# Shaping a nanobody against a Cardinium ankyrin repeat protein

The target is an ankyrin repeat domain-containing protein from the Cardinium endosymbiont of Dermatophagoides farinae: MGEQDSQGNTIAHWIVARGRNDMLKVLIEYKVDLNIEGKKGETILHAMITAMDYAITKGDSLLMQYLYYKKDSILNQLLSLPPSRIDFNKEDQFEYTPLALALKLNLYKEIIEKLKEKEEEGLPFKKRKKFKSAHES

The starting nanobody, numbered sequentially along its chain, is: QVQLQESGGGLVQAGGSLRLSCAASGSDISGGSAGWYRQAPGKQREFVAISSGDEIASAGSVKGRFTISRDNAKNTVYLQMNSLEPEDTAVYYCNVRINRQQYWGQGTQVTVSA

Here is the predicted structure of the unmutated complex.
């Protein structure tokens, strides 16, 4: 499942780009490496974002259901993973993080907000919330 | 039909600062994404910073040093460049994507001397 095609893409890149929610669940269950970089250094997060832009541009509402709107959408499955399984801070070869790419493509505000939350979750020096609660009691 | 005019480039010593401006005309760009890219001699054009709505992101190579901002009332995008290094020497381009179309400025030269 980590094998790369002639452009460097893994099967996970293909699954995500085509909105195959059922197959993504299998990859997550079998704990495959979701951070392998494919064509142009893209992770599957970049592939998802590119697929969303394609779906919006072409009016492909069904693909957008699988990428975004469904309860078990590609986005929701990837958002549910901890930073140890998927890195929302990885840059492609052009230095776009998933958030930066979504901003460039002007995706929906809600998608951008969720990507920002996950990017911040993966950063070192998280806001030290435990010190705050100790002082408030 | 969006026209972009960049300004603010020039020669600066390492450690110095510059502020680039990109004034847009023809259409209001507040609903689109706007960003900065750069191209050094012999290199591919590369992403520097992007803004869409209230959110921004920047390339790792310039994080903490360069800040993108917008003034929607002036239909203008800015790049504040601090702690400049010789490696930042490049032509800097403004880009706007709105209504699924992209627009580019002509570029402004930034040269950082040692």
């Amino acid at each position: 499942m980590g094998e790369q095609d002639s452009q460097g893409n893994t099967i996970a890149h293909w699954i995500v780009a085509r909105g195959r929610n059922d197959m993504l669940k299998v990859l997550i269950e079998y704990k495959v490496d979701l951070n392998i970089e494919g064509k142009k250094g893209e992770t599957i997060l970049h592939a998802m974002i590119t697929a969303m832009d394609y779906a919006i541009t072409k009016g492909d509402s069904l693909l957008m259901q699988y990428l975004y709107y469904k309860k078990d959408s590609i986005l929701n499955q990837l958002l549910s993973l901890p930073p140890s399984r998927i890195d929302f801070n990885k840059e492609d070869q052009f230095e776009y993080t998933p958030l930066a790419l979504a901003l460039k493509l002007n995706l929906y505000k809600e998608i951008i907000e969720k990507l920002k939350e996950k990017e911040e979750e993966g950063l070192p020096f998280k806001k030290r919330k435990k010190f705050k609660s100790a002082h408030e009691s | 039909q969006v026209q972009l005019q960049e300004s603010g480039g020039g020669l600066v010593q390492a450690g110095g600062s510059l502020r680039l401006s990109c004034a847009a005309s023809g259409s209001d760009i507040s609903g689109g994404s706007a960003g900065w890219y750069r191209q050094a001699p012999g290199k591919q054009r590369e992403f520097v910073a992007i803004s869409s709505g209230d959110e921004i992101a920047s390339a790792g190579s310039v994080k903490g040093r360069f800040t993108i901002s917008r003034d929607n009332a002036k239909n203008t995008v800015y790049l504040q460049m601090n702690s400049l290094e010789p490696e930042d020497t490049a032509v800097y381009y403004c880009n706007v994507r709105i209504n699924r179309q992209q627009y580019w400025g002509q570029g402004t030269q930034v040269t950082v001397s040692a």

Every structure and effect described here is a model's prediction, plausible but untested by experiment.

## CDR1 and CDR2 around target L103 and K104

We begin with S33->E + S52->V in the binder. S33 rests on target K104 and hydrogen-bonds to its backbone, while S52 lies against target L103 and hydrogen-bonds to N106. The variant ranks far lower than the starting design, which remains the template, the best design so far. The model finds no reliable pose, so the cause is unclear, though both substitutions remove a hydrogen-bonding hydroxyl.

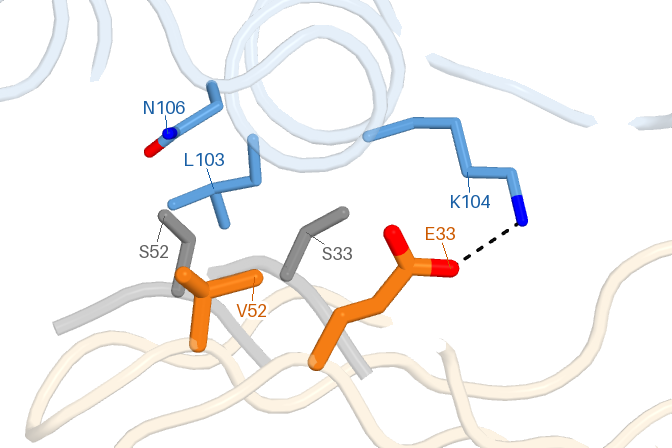
S33->E + S52->V near target L103, K104 and N106, with old side chains gray, new ones orange and target residues blue. Throughout, dashed lines are the polar contacts of just the one model drawn; the discussion ignores those that don't recur across predictions.

S33->K + I50->Y + R100->G changes the same serine, the isoleucine lying across target A100, L103 and K104, and an arginine paired with target D53. The result is a large predicted loss, again without a dependable pose. Lysine may be repelled by target K104, tyrosine may crowd the interface, and glycine cannot form the salt bridge.

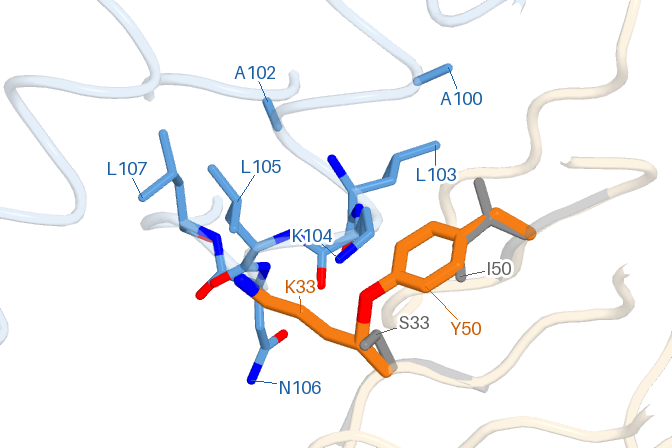
S33->K + I50->Y laid onto the template's pose, beside target A100, L103 and K104.

In S52->L + D54->E + E55->I, binder S52 touches target L103 and N106, and D54 has no stable partner. E55 lies along target L103, I112 and K116, forming a salt bridge with the lysine. This variant ranks higher and becomes the template. L52 sits against target L103 and N106, I55 adds L99 to the old glutamate's neighbors, and E54 stays free. Covering these mostly greasy side chains plausibly outweighs the lost hydrogen bond and salt bridge.

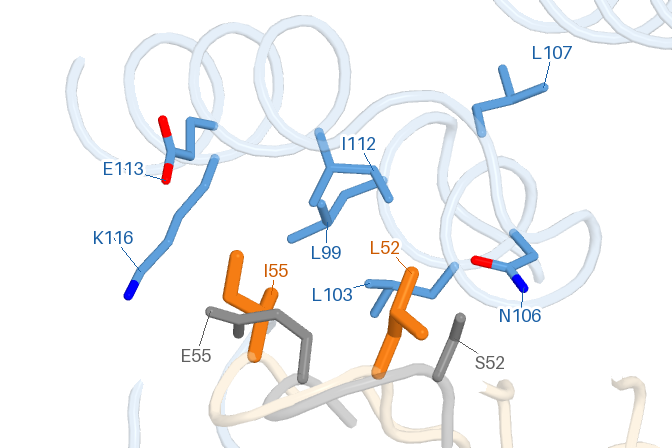
S52->L + E55->I among target L99, L103, N106, I112 and K116.

## The surface from target A100 to N106

G53->D + R97->I alters a binder glycine with no lasting contact and a CDR3 arginine that leans on target L105. The ranking is essentially unchanged, and the template stays. The new aspartate pairs with target K109, I97 settles against K104 and N106, and binder S33 and R100 gain hydrogen bonds to the target backbone. However, binder L52 leaves target N106, and the gains and costs may cancel.

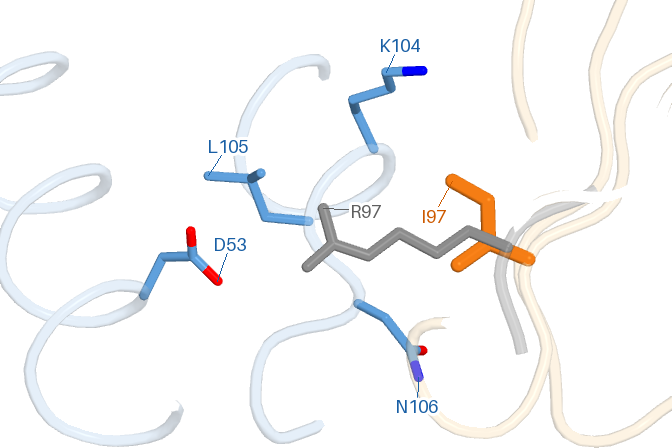
R97->I with target D53, K104, L105 and N106.

Next comes I56->T + A57->S. Binder I56 only grazes target L99 and L103, and A57 sits on A100. The pair brings a predicted gain and is carried forward. Both new residues keep the same neighbors, so the contacts do not explain the improvement.

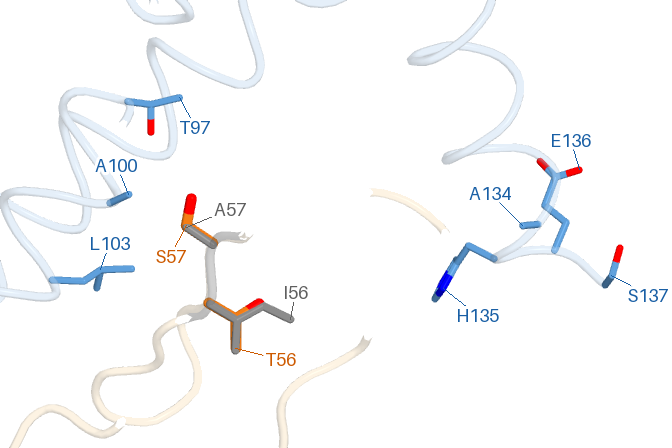
I56->T + A57->S near target T97, A100 and L103.

S33->V + R97->I replaces the serine bonded to target K104's backbone and the arginine on target L105, whose positive charge lies close to that of K104. By the model, this variant is more likely to bind, and it becomes the template. V33 just brushes target L103 and N106, while I97 rests on K104 and N106. Binder R100 gains backbone hydrogen bonds involving target L105 and N106, although binder Y37, L52 and I55 lose some contact. Relieving charge repulsion may help, but R97->I brought no gain alongside G53->D, so it cannot take sole credit.

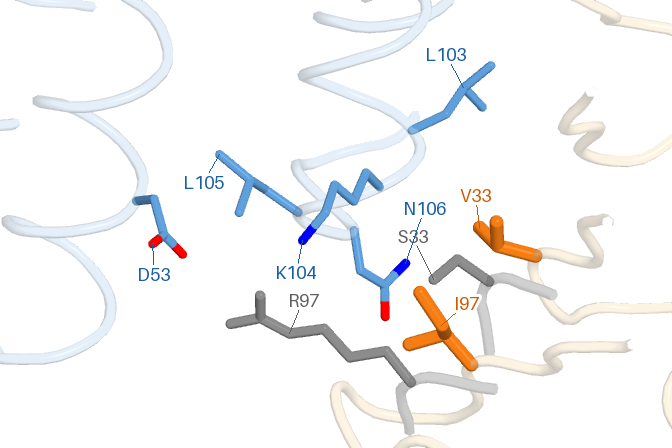
S33->V + R97->I beside target L103, K104, L105 and N106.

## CDR2 and CDR3 on either side of target L103

In S51->M + I55->N, binder S51 skims target L103, and I55 lies against L99, I112, E113 and K116. The variant ranks much lower. N55 keeps target I112 and hydrogen-bonds to K116 but gives up L99 and E113, and M51 finds no partner. Binder I97 also loses its contacts. A short polar side chain probably covers the I112 patch poorly.

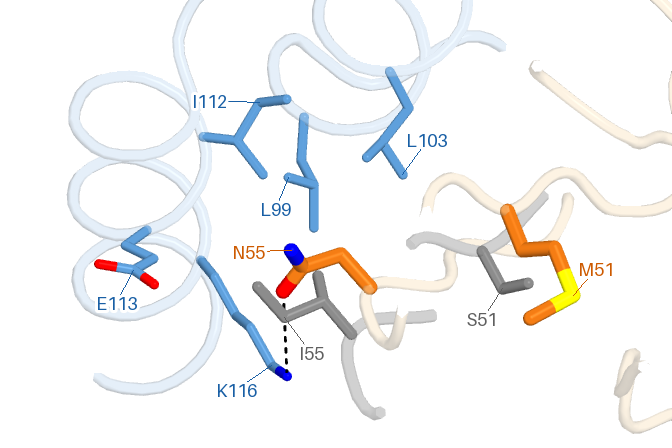
S51->M + I55->N with target L99, L103, I112, E113 and K116.

L52->Y + I97->L swaps the leucine on target L103 and the isoleucine on target K104 and N106. A large predicted loss follows. Y52 keeps L103 and reaches target K109, but L97 retains only N106, and binder R100 loses its links to target D53, T57 and L105. Both substitutions preserve hydrophobic character, suggesting that shape matters too.

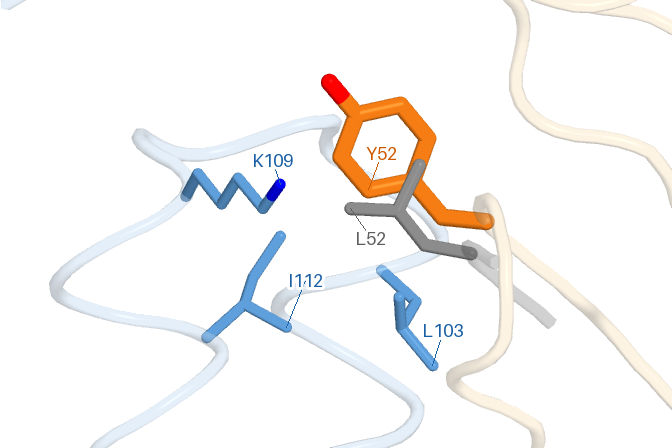
L52->Y beside target L103, K109 and I112.

## CDR3 between target D53 and N106

I97->E + R100->Y changes that same isoleucine and an arginine that pairs with target D53, hydrogen-bonds to T57 and the L105 backbone, and holds N106. The model rates this variant far less likely to bind. E97 hardly meets target K104 or N106, despite the lysine's opposite charge, and Y100 has no stable contact. Losing the arginine's polar network is a likely cause.

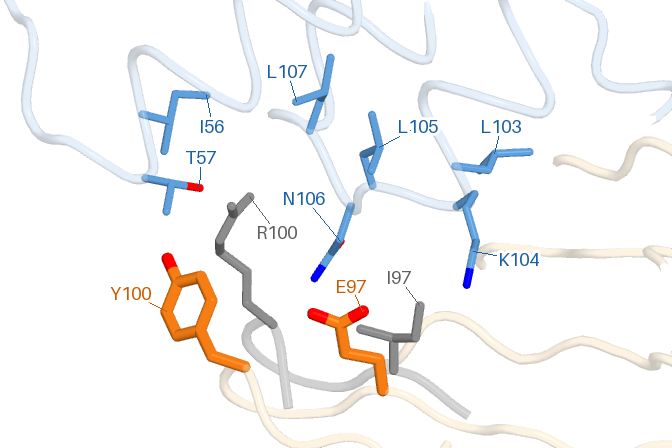
I97->E + R100->Y near target T57, K104, L105 and N106.

With I50->Y + L52->A + R100->I, the arginine changes along with two binder residues touching target L103, of which I50 also covers A100 and K104. The variant falls far below the template, and the model cannot place it with confidence. Isoleucine cannot supply arginine's salt bridge, but the altered fit over L103 could matter as much.

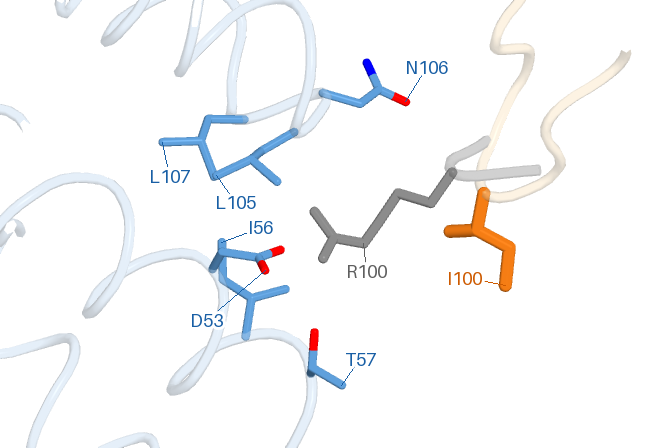
R100->I laid onto the template's pose, near target D53, T57, L105 and N106.

V33->T + E54->D + I97->Q involves a valine lightly touching target L103 and N106, a glutamate with no partner, and the isoleucine on target K104 and N106. It ranks lower. T33 and D54 behave like their predecessors, but Q97 only brushes K104, and binder R100 lets go of target D53, T57 and L105. Isoleucine at 97 may help position the loop that carries R100.

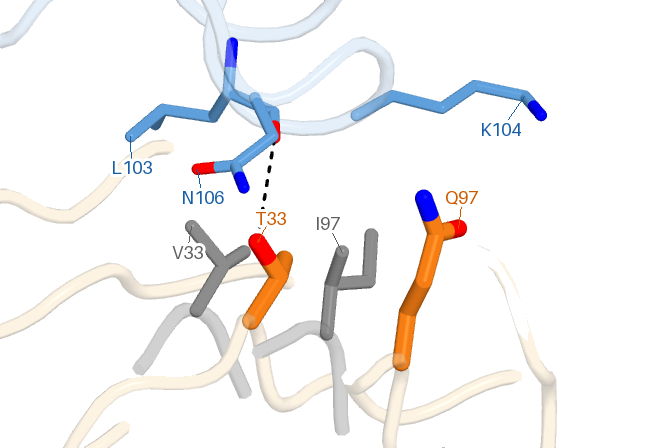
V33->T + I97->Q with target L103, K104 and N106.

## The contacts around target A100 and D53

S57->R + R100->K replaces the serine on target A100 and the arginine linking target D53, T57, L105 and N106. The predicted loss is large. The binder shifts, with R57 lying on target L99 and pairing with E119, while K100 holds nothing steadily. Positive charge alone may be insufficient at 100, though the bulk of R57 could also drive the shift.

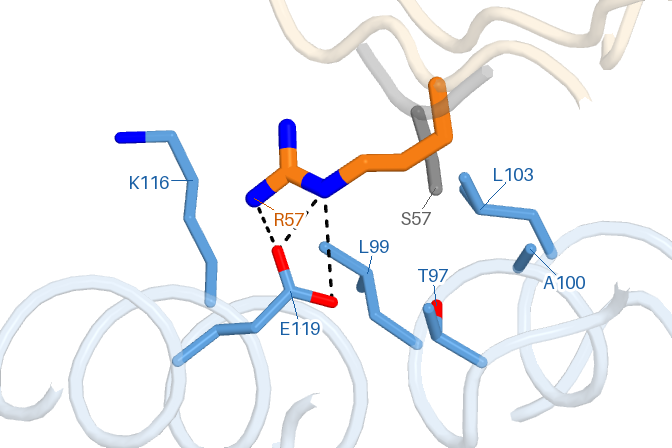
S57->R near target L99, A100 and E119.

I50->F + I55->Y + S57->D changes the binder residues covering target A100, L103 and K104 and the neighboring patch around L99 and I112. The variant ranks far lower. The nanobody adopts a different pose, with F50 on target I11 and M23, Y55 on V26 and Y30, and D57 paired with R20. The original site probably cannot accommodate this combination of rings and charge.

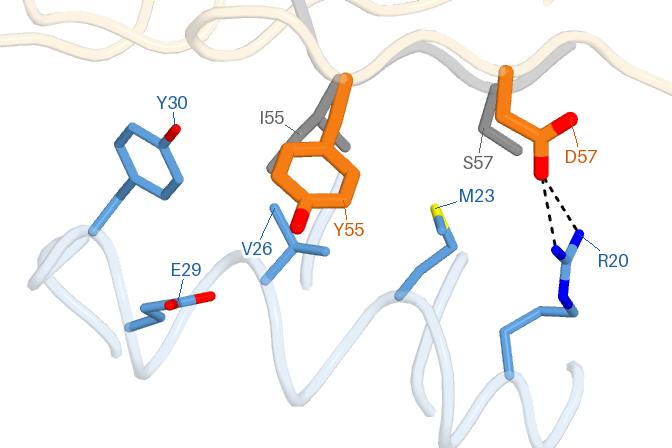
I55->Y + S57->D by target R20, M23, V26 and Y30, with the old binder laid onto the new pose.

In S57->P + S58->G, binder S57 sits on target A100 and S58 grazes E91. By the model, binding becomes much less likely, and no clear pose emerges. Proline restricts the backbone and glycine loosens it, so the pair may distort this stretch of CDR2.

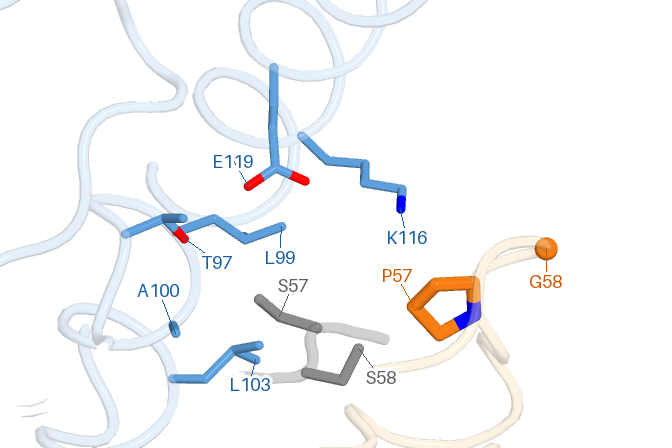
S57->P + S58->G laid onto the template's pose, near target T97, L99 and A100.

V33->I + R100->V enlarges the valine at the edge of target L103 and N106 and replaces the arginine reaching target D53 and T57. This is a large predicted loss, with no trustworthy pose. As with the other replacements of binder R100, the missing polar network is a reasonable suspect.

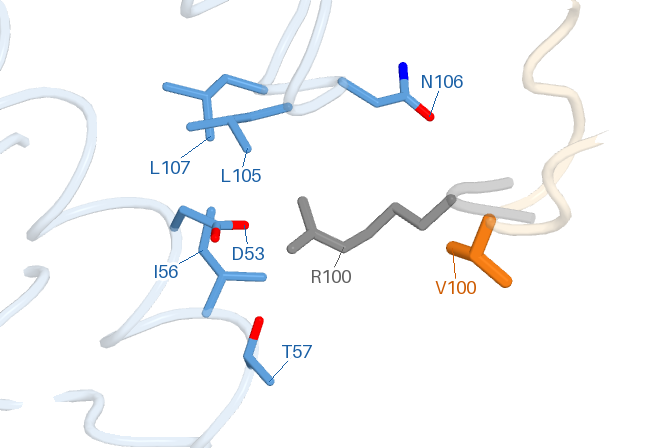
R100->V laid onto the template's pose, beside target D53, T57, L105 and N106.

I50->F + N99->L alters the isoleucine over target A100, L103 and K104, plus an asparagine that skims target N106. The variant ranks much lower, and its placement is uncertain. Every variant with an aromatic ring at binder position 50 loses or changes its pose, hinting at limited room, although each carries other substitutions.

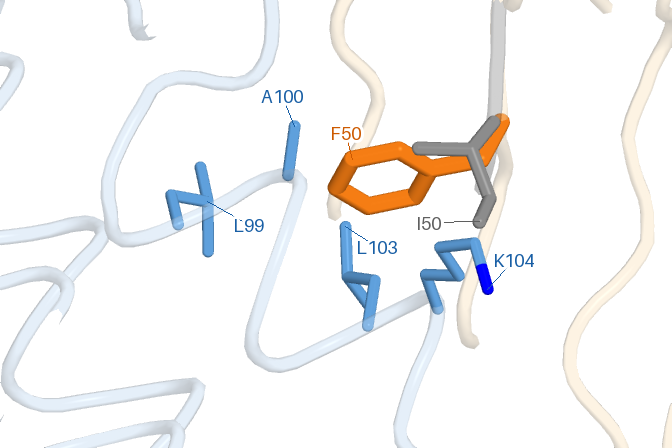
I50->F laid onto the template's pose, with target L99, A100, L103 and K104.

## The I112 patch and the N106 loop

L52->E + I55->M + T56->Y changes the leucine on target L103, the isoleucine on target L99, I112, E113 and K116, and a threonine just touching L99 and K116. The model predicts a large loss. E52 makes only glancing contacts, M55 drops L99, and Y56 merely brushes target L99, K130 and K132. Poorer coverage of the target's two leucines is a plausible explanation.

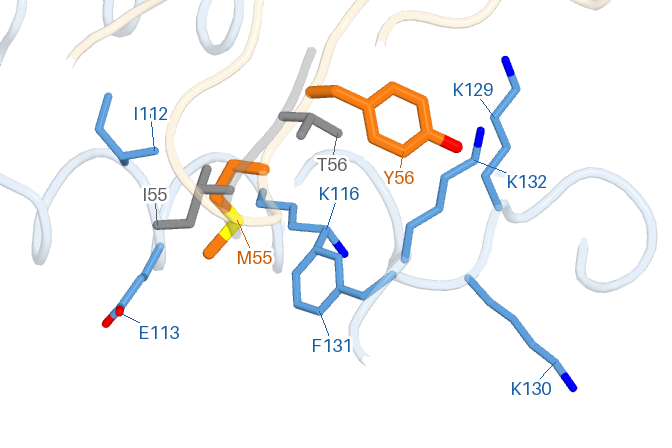
I55->M + T56->Y near target I112, E113, K116, K130 and K132.

I97->Q + N99->G replaces the isoleucine against target K104 and N106 and the asparagine lightly touching N106. It ranks lower, and the template stays. Q97 hydrogen-bonds to target K104's backbone and the G99 backbone bonds to N106, but binder R100 loses its hold on target L105 and N106. The new bonds apparently do not make up for the contacts they replace.

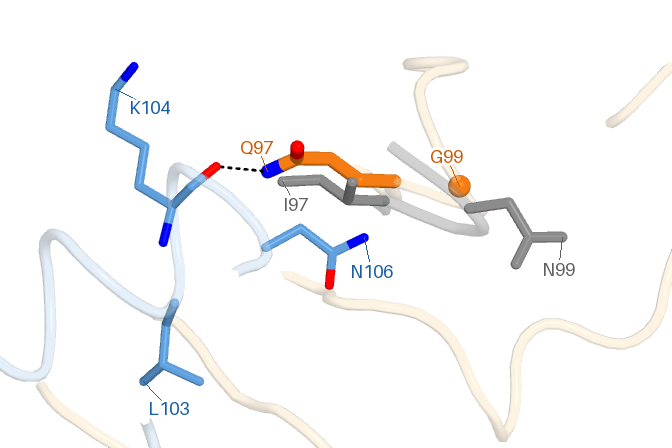
I97->Q + N99->G beside target L103, K104 and N106.

## What this target wants

The best design carries S33->V + S52->L + D54->E + E55->I + I56->T + A57->S + R97->I. It ranks far above the start and has a confidently predicted interface.

Its sequence is: QVQLQESGGGLVQAGGSLRLSCAASGSDISGGVAGWYRQAPGKQREFVAISLGEITSSAGSVKGRFTISRDNAKNTVYLQMNSLEPEDTAVYYCNVIINRQQYWGQGTQVTVSA

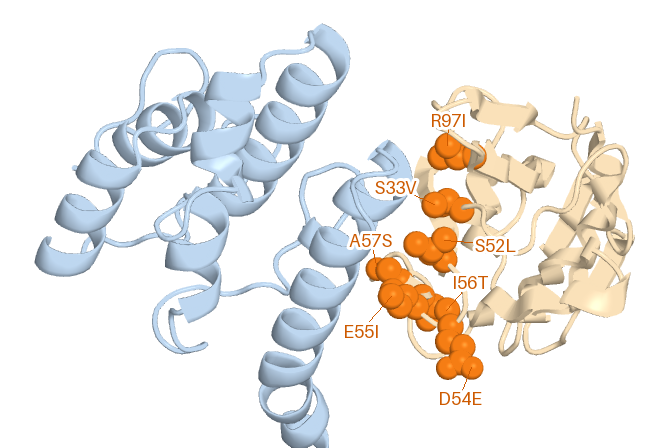
The final complex, with the target pale blue, the binder pale orange and side chains that differ from the start as orange spheres.

The predictions favor aliphatic side chains over the target's helical face: binder I50 on target A100, L103 and K104, L52 on L103, and I55 on L99, I112, E113 and K116. Small residues suit binder position 57, against target A100, and position 33, at the edge of the contact.

In CDR3, the model prefers isoleucine at 97, against target K104 and N106, and arginine at 100, linking target D53, T57, L105 and N106. Binder F47, A59, G60 and S61 together cover the area around target E91, E95 and Y96, but no variant tests them.

Since substitutions always come in groups, the cautions are inferences. The predictions argue against aromatic rings at binder positions 50, 52 and 55, charge at 33 or 57, proline at 57, polar residues at 97, and any tested replacement of R100, even lysine. They favor keeping the close hydrophobic fit and the arginine's network over trading either for a new salt bridge or hydrogen bond.